User: How does a small helical binder grip a site made mostly of hydrophobic helix surface, with charged residues scattered around it? The target is a DUF2294 domain-containing protein from Eubacteriales.

Target sequence: MQIGEFKQEIIRVNNKVNIEVFGQGLKSQRVEIFQDKILIIAHNNRVKMLSMVERTDNITSKIMDIALIMEFKDRFITAMEEHLGIKVLTHLKDYDPKSEISASVSILEKPVEELLPTIIVKK

Starting binder: DLENGVISEDDAAELAEELVEDVKNGKFSSAEEFAEYAEDAVERKAEEDADDFDDDDYVKGRNIFNVLMLLLRVVASYYGILFNQ

In silico complex, binder last:
Amino acid sequence: MQIGEFKQEIIRVNNKVNIEVFGQGLKSQRVEIFQDKILIIAHNNRVKMLSMVERTDNITSKIMDIALIMEFKDRFITAMEEHLGIKVLTHLKDYDPKSEISASVSILEKPVEELLPTIIVKK
Amino acid sequence: DLENGVISEDDAAELAEELVEDVKNGKFSSAEEFAEYAEDAVERKAEEDADDFDDDDYVKGRNIFNVLMLLLRVVASYYGILFNQ
């Protein structure tokens, strides 16, 4: 698999998981690869439910944010293995509601360069 | 166990805000009472919304429903911790 094809598959996985966890697709994504690390910067509209809850109880809305990020981490790690056969050691994610920007770093077992020859997209 | 419902984003957001406000205002005496009330409220709203979804919007409505149920379960857990006295 070429590096450009790999980035496209990551974009597909990240968007699918985002829909499952946040109920909506990402506005945009940028994937950068640094050896055994995958950086994703994305624009994710604020979930309307959280915007409205924040009006009533800001602390509850922040707890909800954390819960969504925790659910996202688990699903993303699973989806990377199921779709691409890639073991993600950890996925570190944060979201800024004011800018509507999310950022994540996924740590892999070995450099992507070493993984590319063995990757088979699972349908 | 509302695993196959659909709800509009607007209705989900309004319901989430109302339920959180109800908790904050002391409407419920336990996390269990809240959970039962919330499930009933979501079910009724989802039944009202179901006639408005065509096949193209169905997946989005189901995803919104699942997000709402996740978040309400989080509220029930949080409420049980804070107000269990």

Expert: It has to cover methionines, leucines and other nonpolar side chains without crowding them or stranding polar groups. The starting binder does this with helices 1 and 3. Every structure and binding outcome here is a prediction; nothing is measured. Each round alters the incumbent, the best design so far. Changes are always in the binder, and I mark target residues as such.

User: What does A16→L/Y78→F do?

Expert: It is computed to be favorable and becomes the incumbent. On helix 1, alanine only grazes target M49 and V53, whereas leucine rests against both and reaches target M64, plausibly filling a hydrophobic gap. On helix 3, F78 meets target I63 more lightly than tyrosine does. The contacts point to L16, but neither change is isolated.

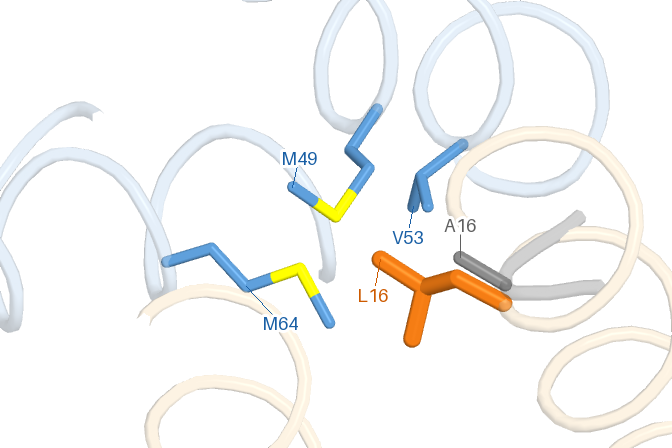
A16→L beside target M49, V53 and M64, with the old side chain gray, the new one orange and target residues blue. The close-ups each come from a single predicted structure, whose polar contacts are dashed; a bond that most other predictions lack is treated as absent in the text.

User: And K24→A/L71→V?

Expert: That pair is computed to be strongly unfavorable, leaving no reliable pose. In the incumbent, K24 hydrogen-bonds to the backbone of target T56, and L71 nestles among target M49, L50, M64 and L68. Shortening both probably sacrifices a polar anchor and central packing.

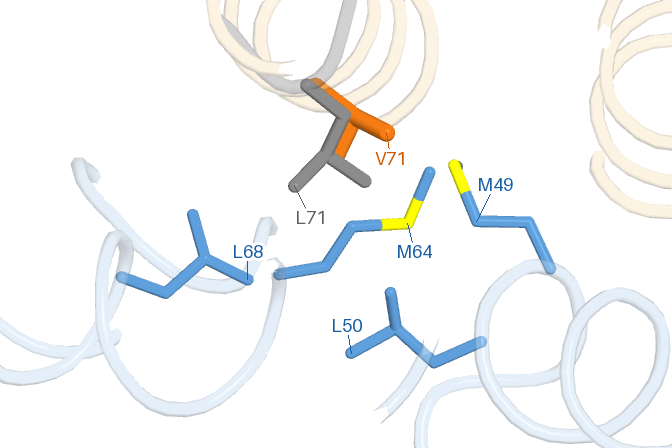
L71→V with target M49, L50, M64 and L68.

User: How about E14→Y/Q85→E?

Expert: The computed effect is neutral, so the incumbent stays. Tyrosine leans on target M52, which glutamate only brushes, but this extra contact brings no evident gain. Position 85, in the tail, has no lasting target contact either way.

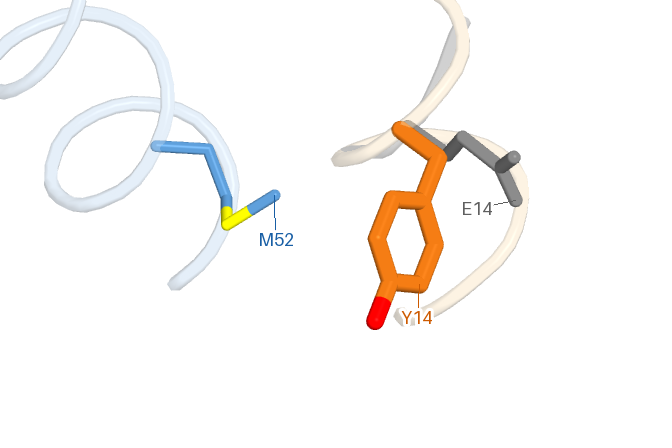
E14→Y beside target M52.

User: What comes of D10→L/L82→F?

Expert: Together they are computed to be unfavorable. Leucine cannot keep the salt bridge from D10 to target K48, and phenylalanine loses L82's contact with target T60 and I63. Either loss could be responsible.

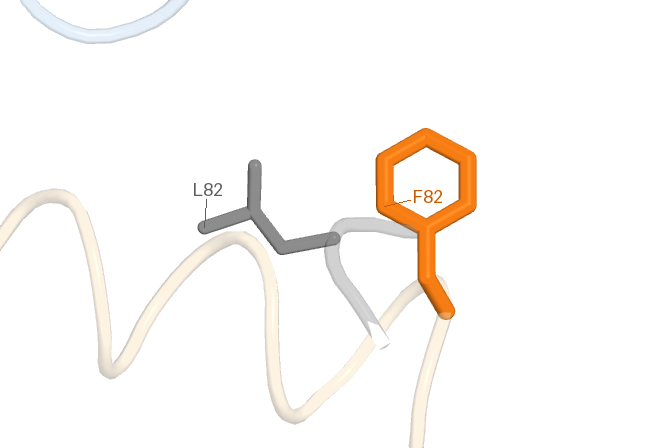
L82→F, with the old binder overlaid on the new pose and no target residue near enough to draw.

User: Take A12→L/K60→E/F78→Y.

Expert: This set is computed to be highly unfavorable, and its placement is uncertain. A12 lies against target M49, where leucine may be too bulky, while the charge reversal at binder position 60 falls near target G23. Tyrosine 78 is compatible with the starting pose, so it seems a less likely sole cause.

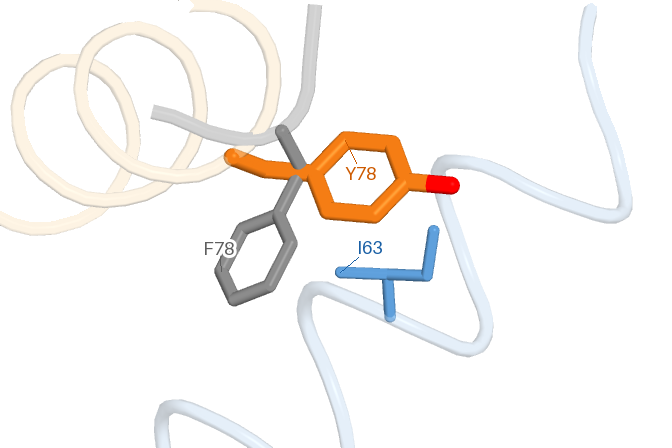
F78→Y next to target I63.

User: What about E9→D/E17→R/L70→I?

Expert: It is computed to make little difference and is not kept. D9 still meets target K48. R17 retains contact with target M52 but gives up the salt bridge to target R55 and the hydrogen bond to target T56, and I70 makes only glancing contacts. A new salt bridge between binder K24 and target D57 may compensate.

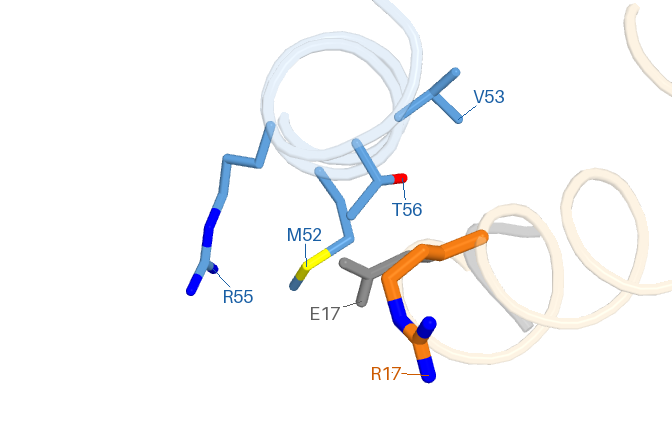
E17→R among target M52, V53, R55 and T56.

User: And A13→V/F65→R/V74→A?

Expert: Those are computed to be unfavorable. Valine 13 keeps alanine's neighbors, target K48, M49 and M52, yet binder E17 loses its contacts, perhaps because the branched side chain shifts helix 1. Alanine 74 hardly reaches target A67, which valine covers. Position 65 stays off the interface.

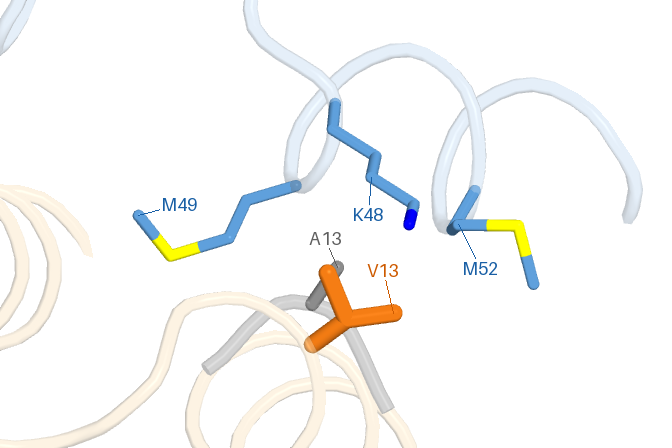
A13→V against target K48, M49 and M52.

User: How does E9→D/L16→Y/F78→Q fare?

Expert: It is computed to be very unfavorable, with no dependable pose. D9 is tolerated in an earlier combination, so suspicion falls on the others. Tyrosine brings bulk and a hydroxyl to L16's nonpolar niche, and glutamine puts a polar amide near target I63.

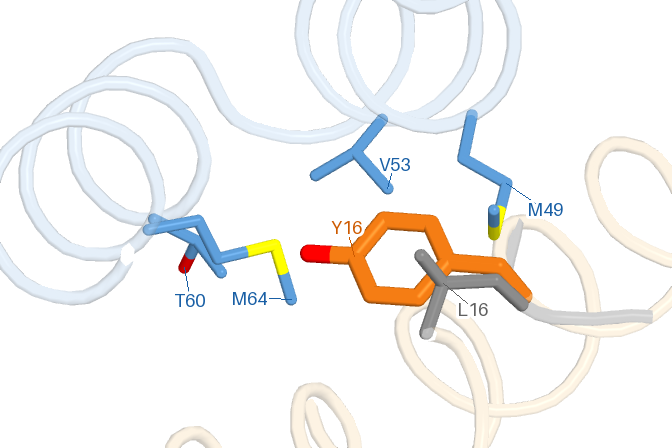
L16→Y overlaid on the earlier design's pose, with target M49, V53, T60 and M64.

User: What happens with L70→F/Y79→F?

Expert: The pair is computed to be favorable and gives a new incumbent. On helix 3, leucine 70 rests on target E71, while phenylalanine also spreads across target A67 and L68. That broader nonpolar coverage is the likely benefit, although position 79, which makes no persistent target contact, could contribute indirectly.

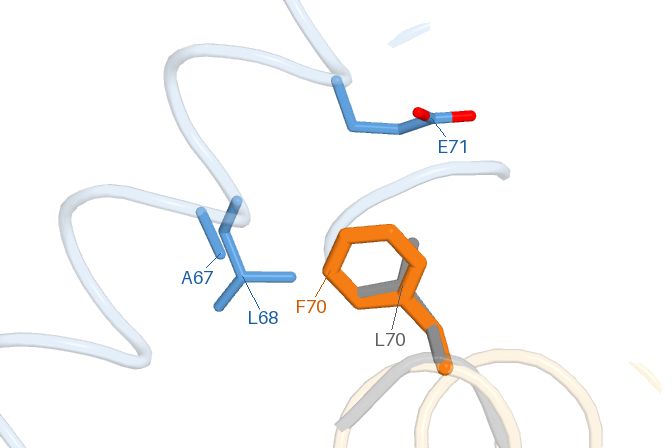
L70→F with target A67, L68 and E71.

User: Consider E17→A/I64→F/V67→Y.

Expert: The combination is computed to be sharply unfavorable. Alanine 17 loses the hydrogen bond to target T56. F64 presses on target M49, and Y67 extends beyond valine's partners, target F22 and M49, to target V47 and L68. Contact grows, but two added rings around one methionine may overcrowd it.

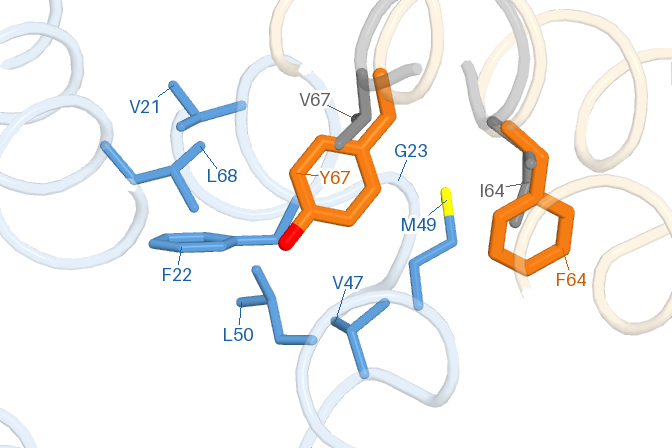
V67→Y and I64→F near target V21, F22, G23, V47, M49, L50 and L68.

User: And D10→H/N63→L/F70→H?

Expert: Here the computed result is heavily unfavorable, and the pose is unresolved. Histidine 10 removes the charge that pairs with target K48, while histidine 70 replaces a hydrophobic ring with a smaller, polar one. N63 only skims target I19 and G23, so leucine's role is unclear.

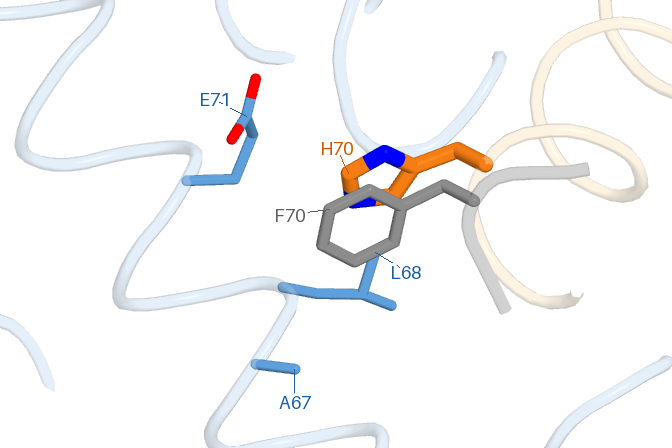
F70→H beside target A67, L68 and E71.

User: What about V67→F/F70→Y?

Expert: It too is computed to be strongly unfavorable. F67 adds target V21, V47, L50 and L68 to its neighbors, and Y70 hydrogen-bonds to the backbone of target A67. Meanwhile binder L16 loses target M64. A ring at 67 may wedge the binder out of its fit, though the tyrosine could share the blame.

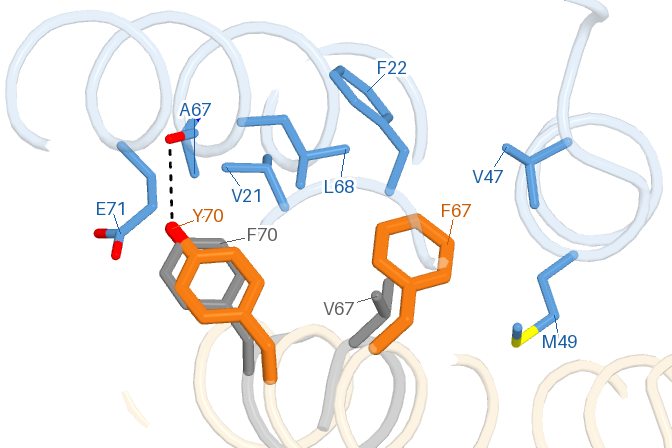
V67→F and F70→Y with target V21, F22, V47, M49, A67, L68 and E71.

User: How does E21→K/V23→A/N63→R turn out?

Expert: Computed to be favorable, this trio becomes the incumbent. Arginine 63, on helix 3, lies against target I19, which asparagine scarcely reaches, presumably using its long aliphatic stem. K21 keeps the contact with target T56, and position 23 stays off the interface. Binder K24 also gains contact with target D57, and L82 with target T60. Credit remains shared.

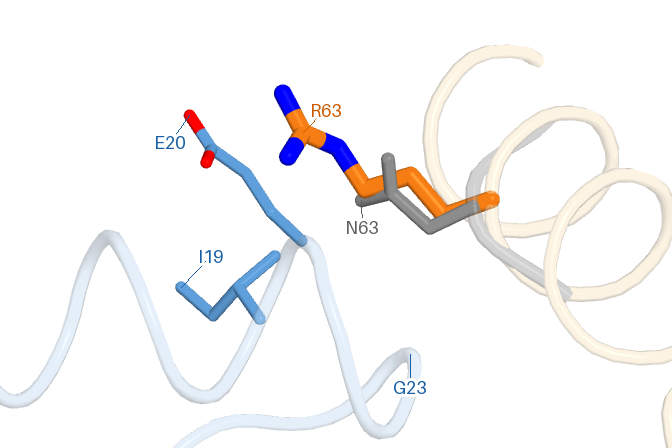
N63→R near target I19, E20 and G23.

User: Take A12→L/I64→L/L71→M.

Expert: They are computed to be very unfavorable. L12 still meets target M49, L64 loses a faint contact with it, and M71 keeps leucine's partners. The contacts explain little, though both sets containing A12→L fare badly, suggesting limited room there.

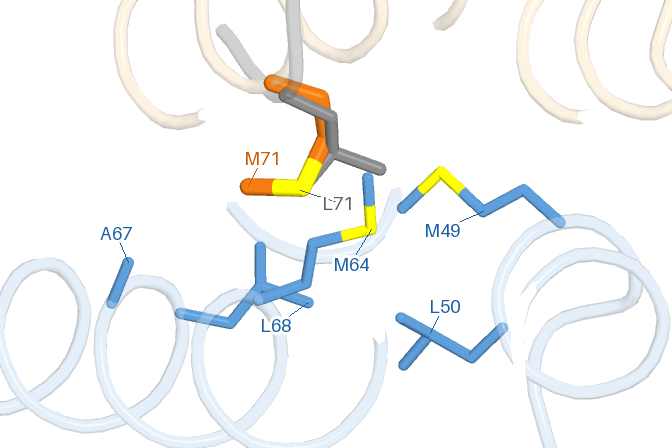
L71→M among target M49, L50, M64, A67 and L68.

User: And V20→I/L71→M?

Expert: That is computed to be unfavorable. Isoleucine 20 trades target T60 for T56, and methionine 71 trades target L68 for L50. Binder L16 loses target M64, and E17 its hydrogen bond. Even conservative swaps appear to disturb the neighboring fit.

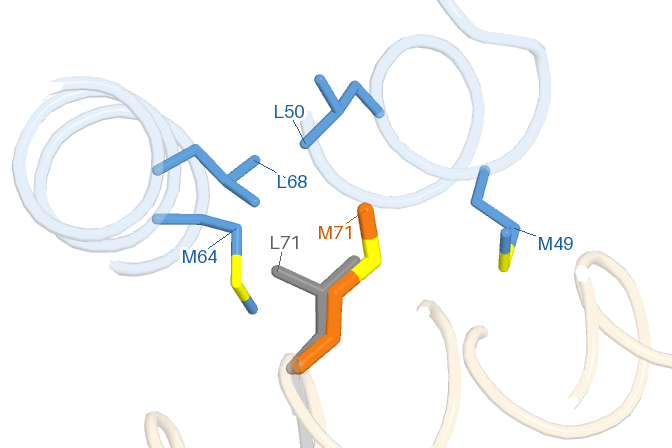
L71→M with target M49, L50, M64 and L68.

User: What does D51→A/D54→E/V75→T do?

Expert: Its computed effect is neutral, and the incumbent stands. Positions 51 and 54, in helix 2 and a loop, lie off the interface. Threonine 75, like the similarly shaped valine, just grazes target M64. Binder L82 loses target I63 without an evident net cost.

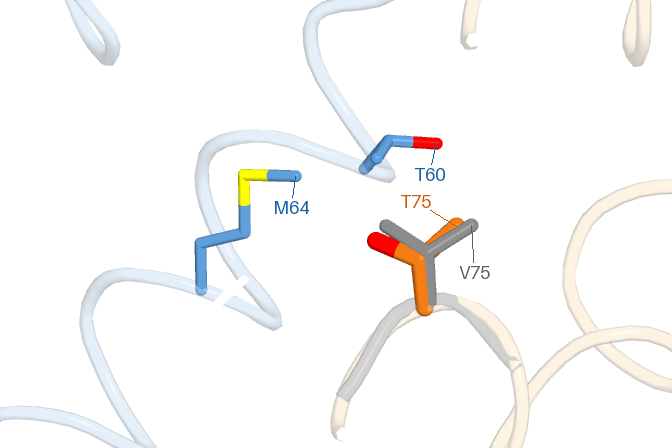
V75→T near target T60 and M64.

User: How about K24→Y/V67→I/L71→I?

Expert: The set is computed to be highly unfavorable. Y24 exchanges the backbone hydrogen bond to target T56 for bonds to target D57 and T60. I67 adds target V21, and I71 keeps leucine's partners, but binder L82 loses target T60 and I63. Altered shapes at the center may tilt helix 3 away.

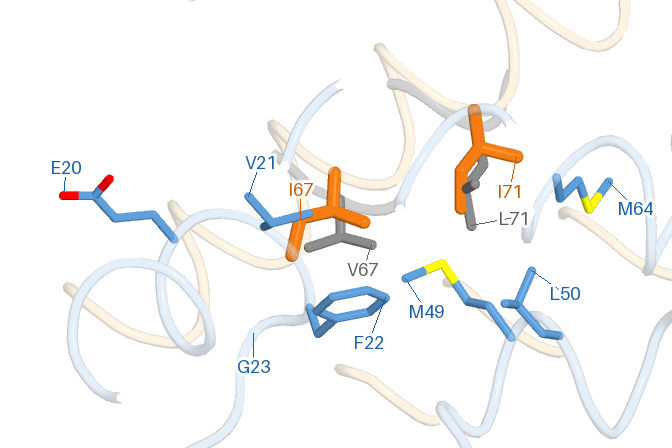
V67→I and L71→I with target E20, V21, F22, G23, M49, L50 and M64.

User: And R63→N/F78→Y?

Expert: Restoring these starting residues is computed to be unfavorable. Asparagine makes only slight contact with target I19. Tyrosine still meets target I63, but binder L82 slips off target T60 and I63. This supports R63 and F78 as a pair without separating them.

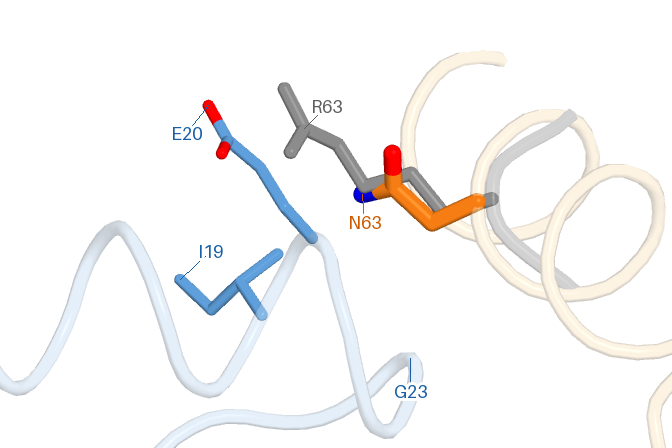
R63→N beside target I19, E20 and G23.

User: What comes of L68→Y/F70→L/L82→Y?

Expert: These are computed to be unfavorable. Y68 keeps contact with target M49, but leucine 70 gives up target A67. Y82 leaves target T60 and I63 for I59 and a hydrogen bond to target D57, which apparently does not repay the lost packing.

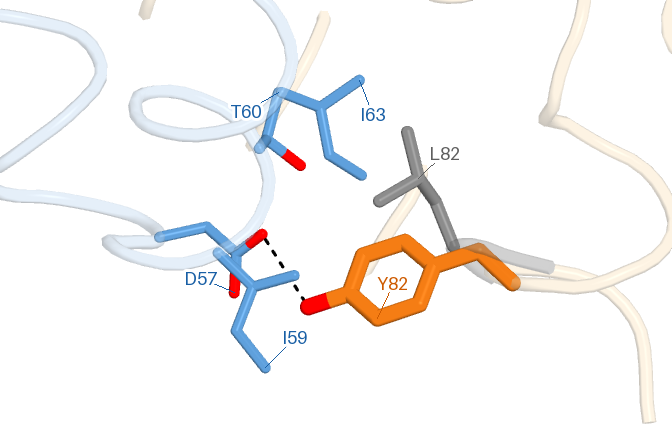
L82→Y with target D57, I59, T60 and I63.

User: Which design is best overall?

Expert: The incumbent carrying A16→L/E21→K/V23→A/N63→R/L70→F/Y78→F/Y79→F. It is computed to be far more favorable than the start, with a confidently predicted interface.

Final binder: DLENGVISEDDAAELLEELVKDAKNGKFSSAEEFAEYAEDAVERKAEEDADDFDDDDYVKGRRIFNVLMFLLRVVASFFGILFNQ

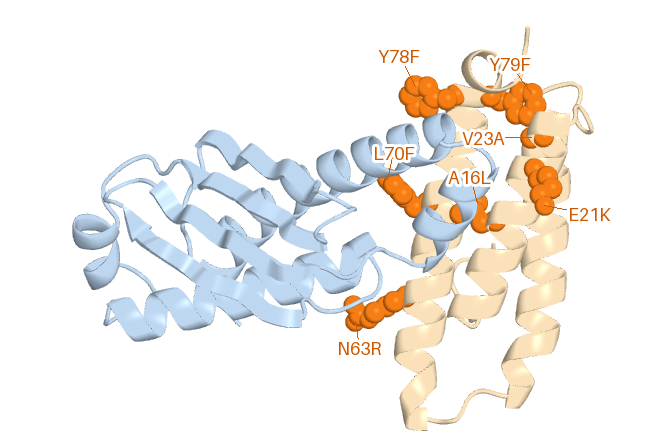
The whole final complex, with the target pale blue, the binder pale orange and side chains that differ from the start as orange spheres.

User: So what does this target want from a binder?

Expert: The predictions favor closely fitted hydrophobic side chains around target M49, V53, M64 and L68. On binder helix 1, that means L16 and V20, with small alanines at 12 and 13. On helix 3, it means compact V67 and V74, leucines at 68 and 71, and F70 spanning target A67, L68 and E71. F78 and L82 cover target I63.

Around that core, they favor D10 pairing with target K48, K24 reaching the backbone of target T56, and a long R63 against target I19.

Because changes come in groups, individual preferences remain inferences. The predictions argue against rings at binder positions 67 and 82, extra bulk at 12, polar rings at 16 or 70, and replacing L71. Added contacts are not expected to help when they displace the packing already there.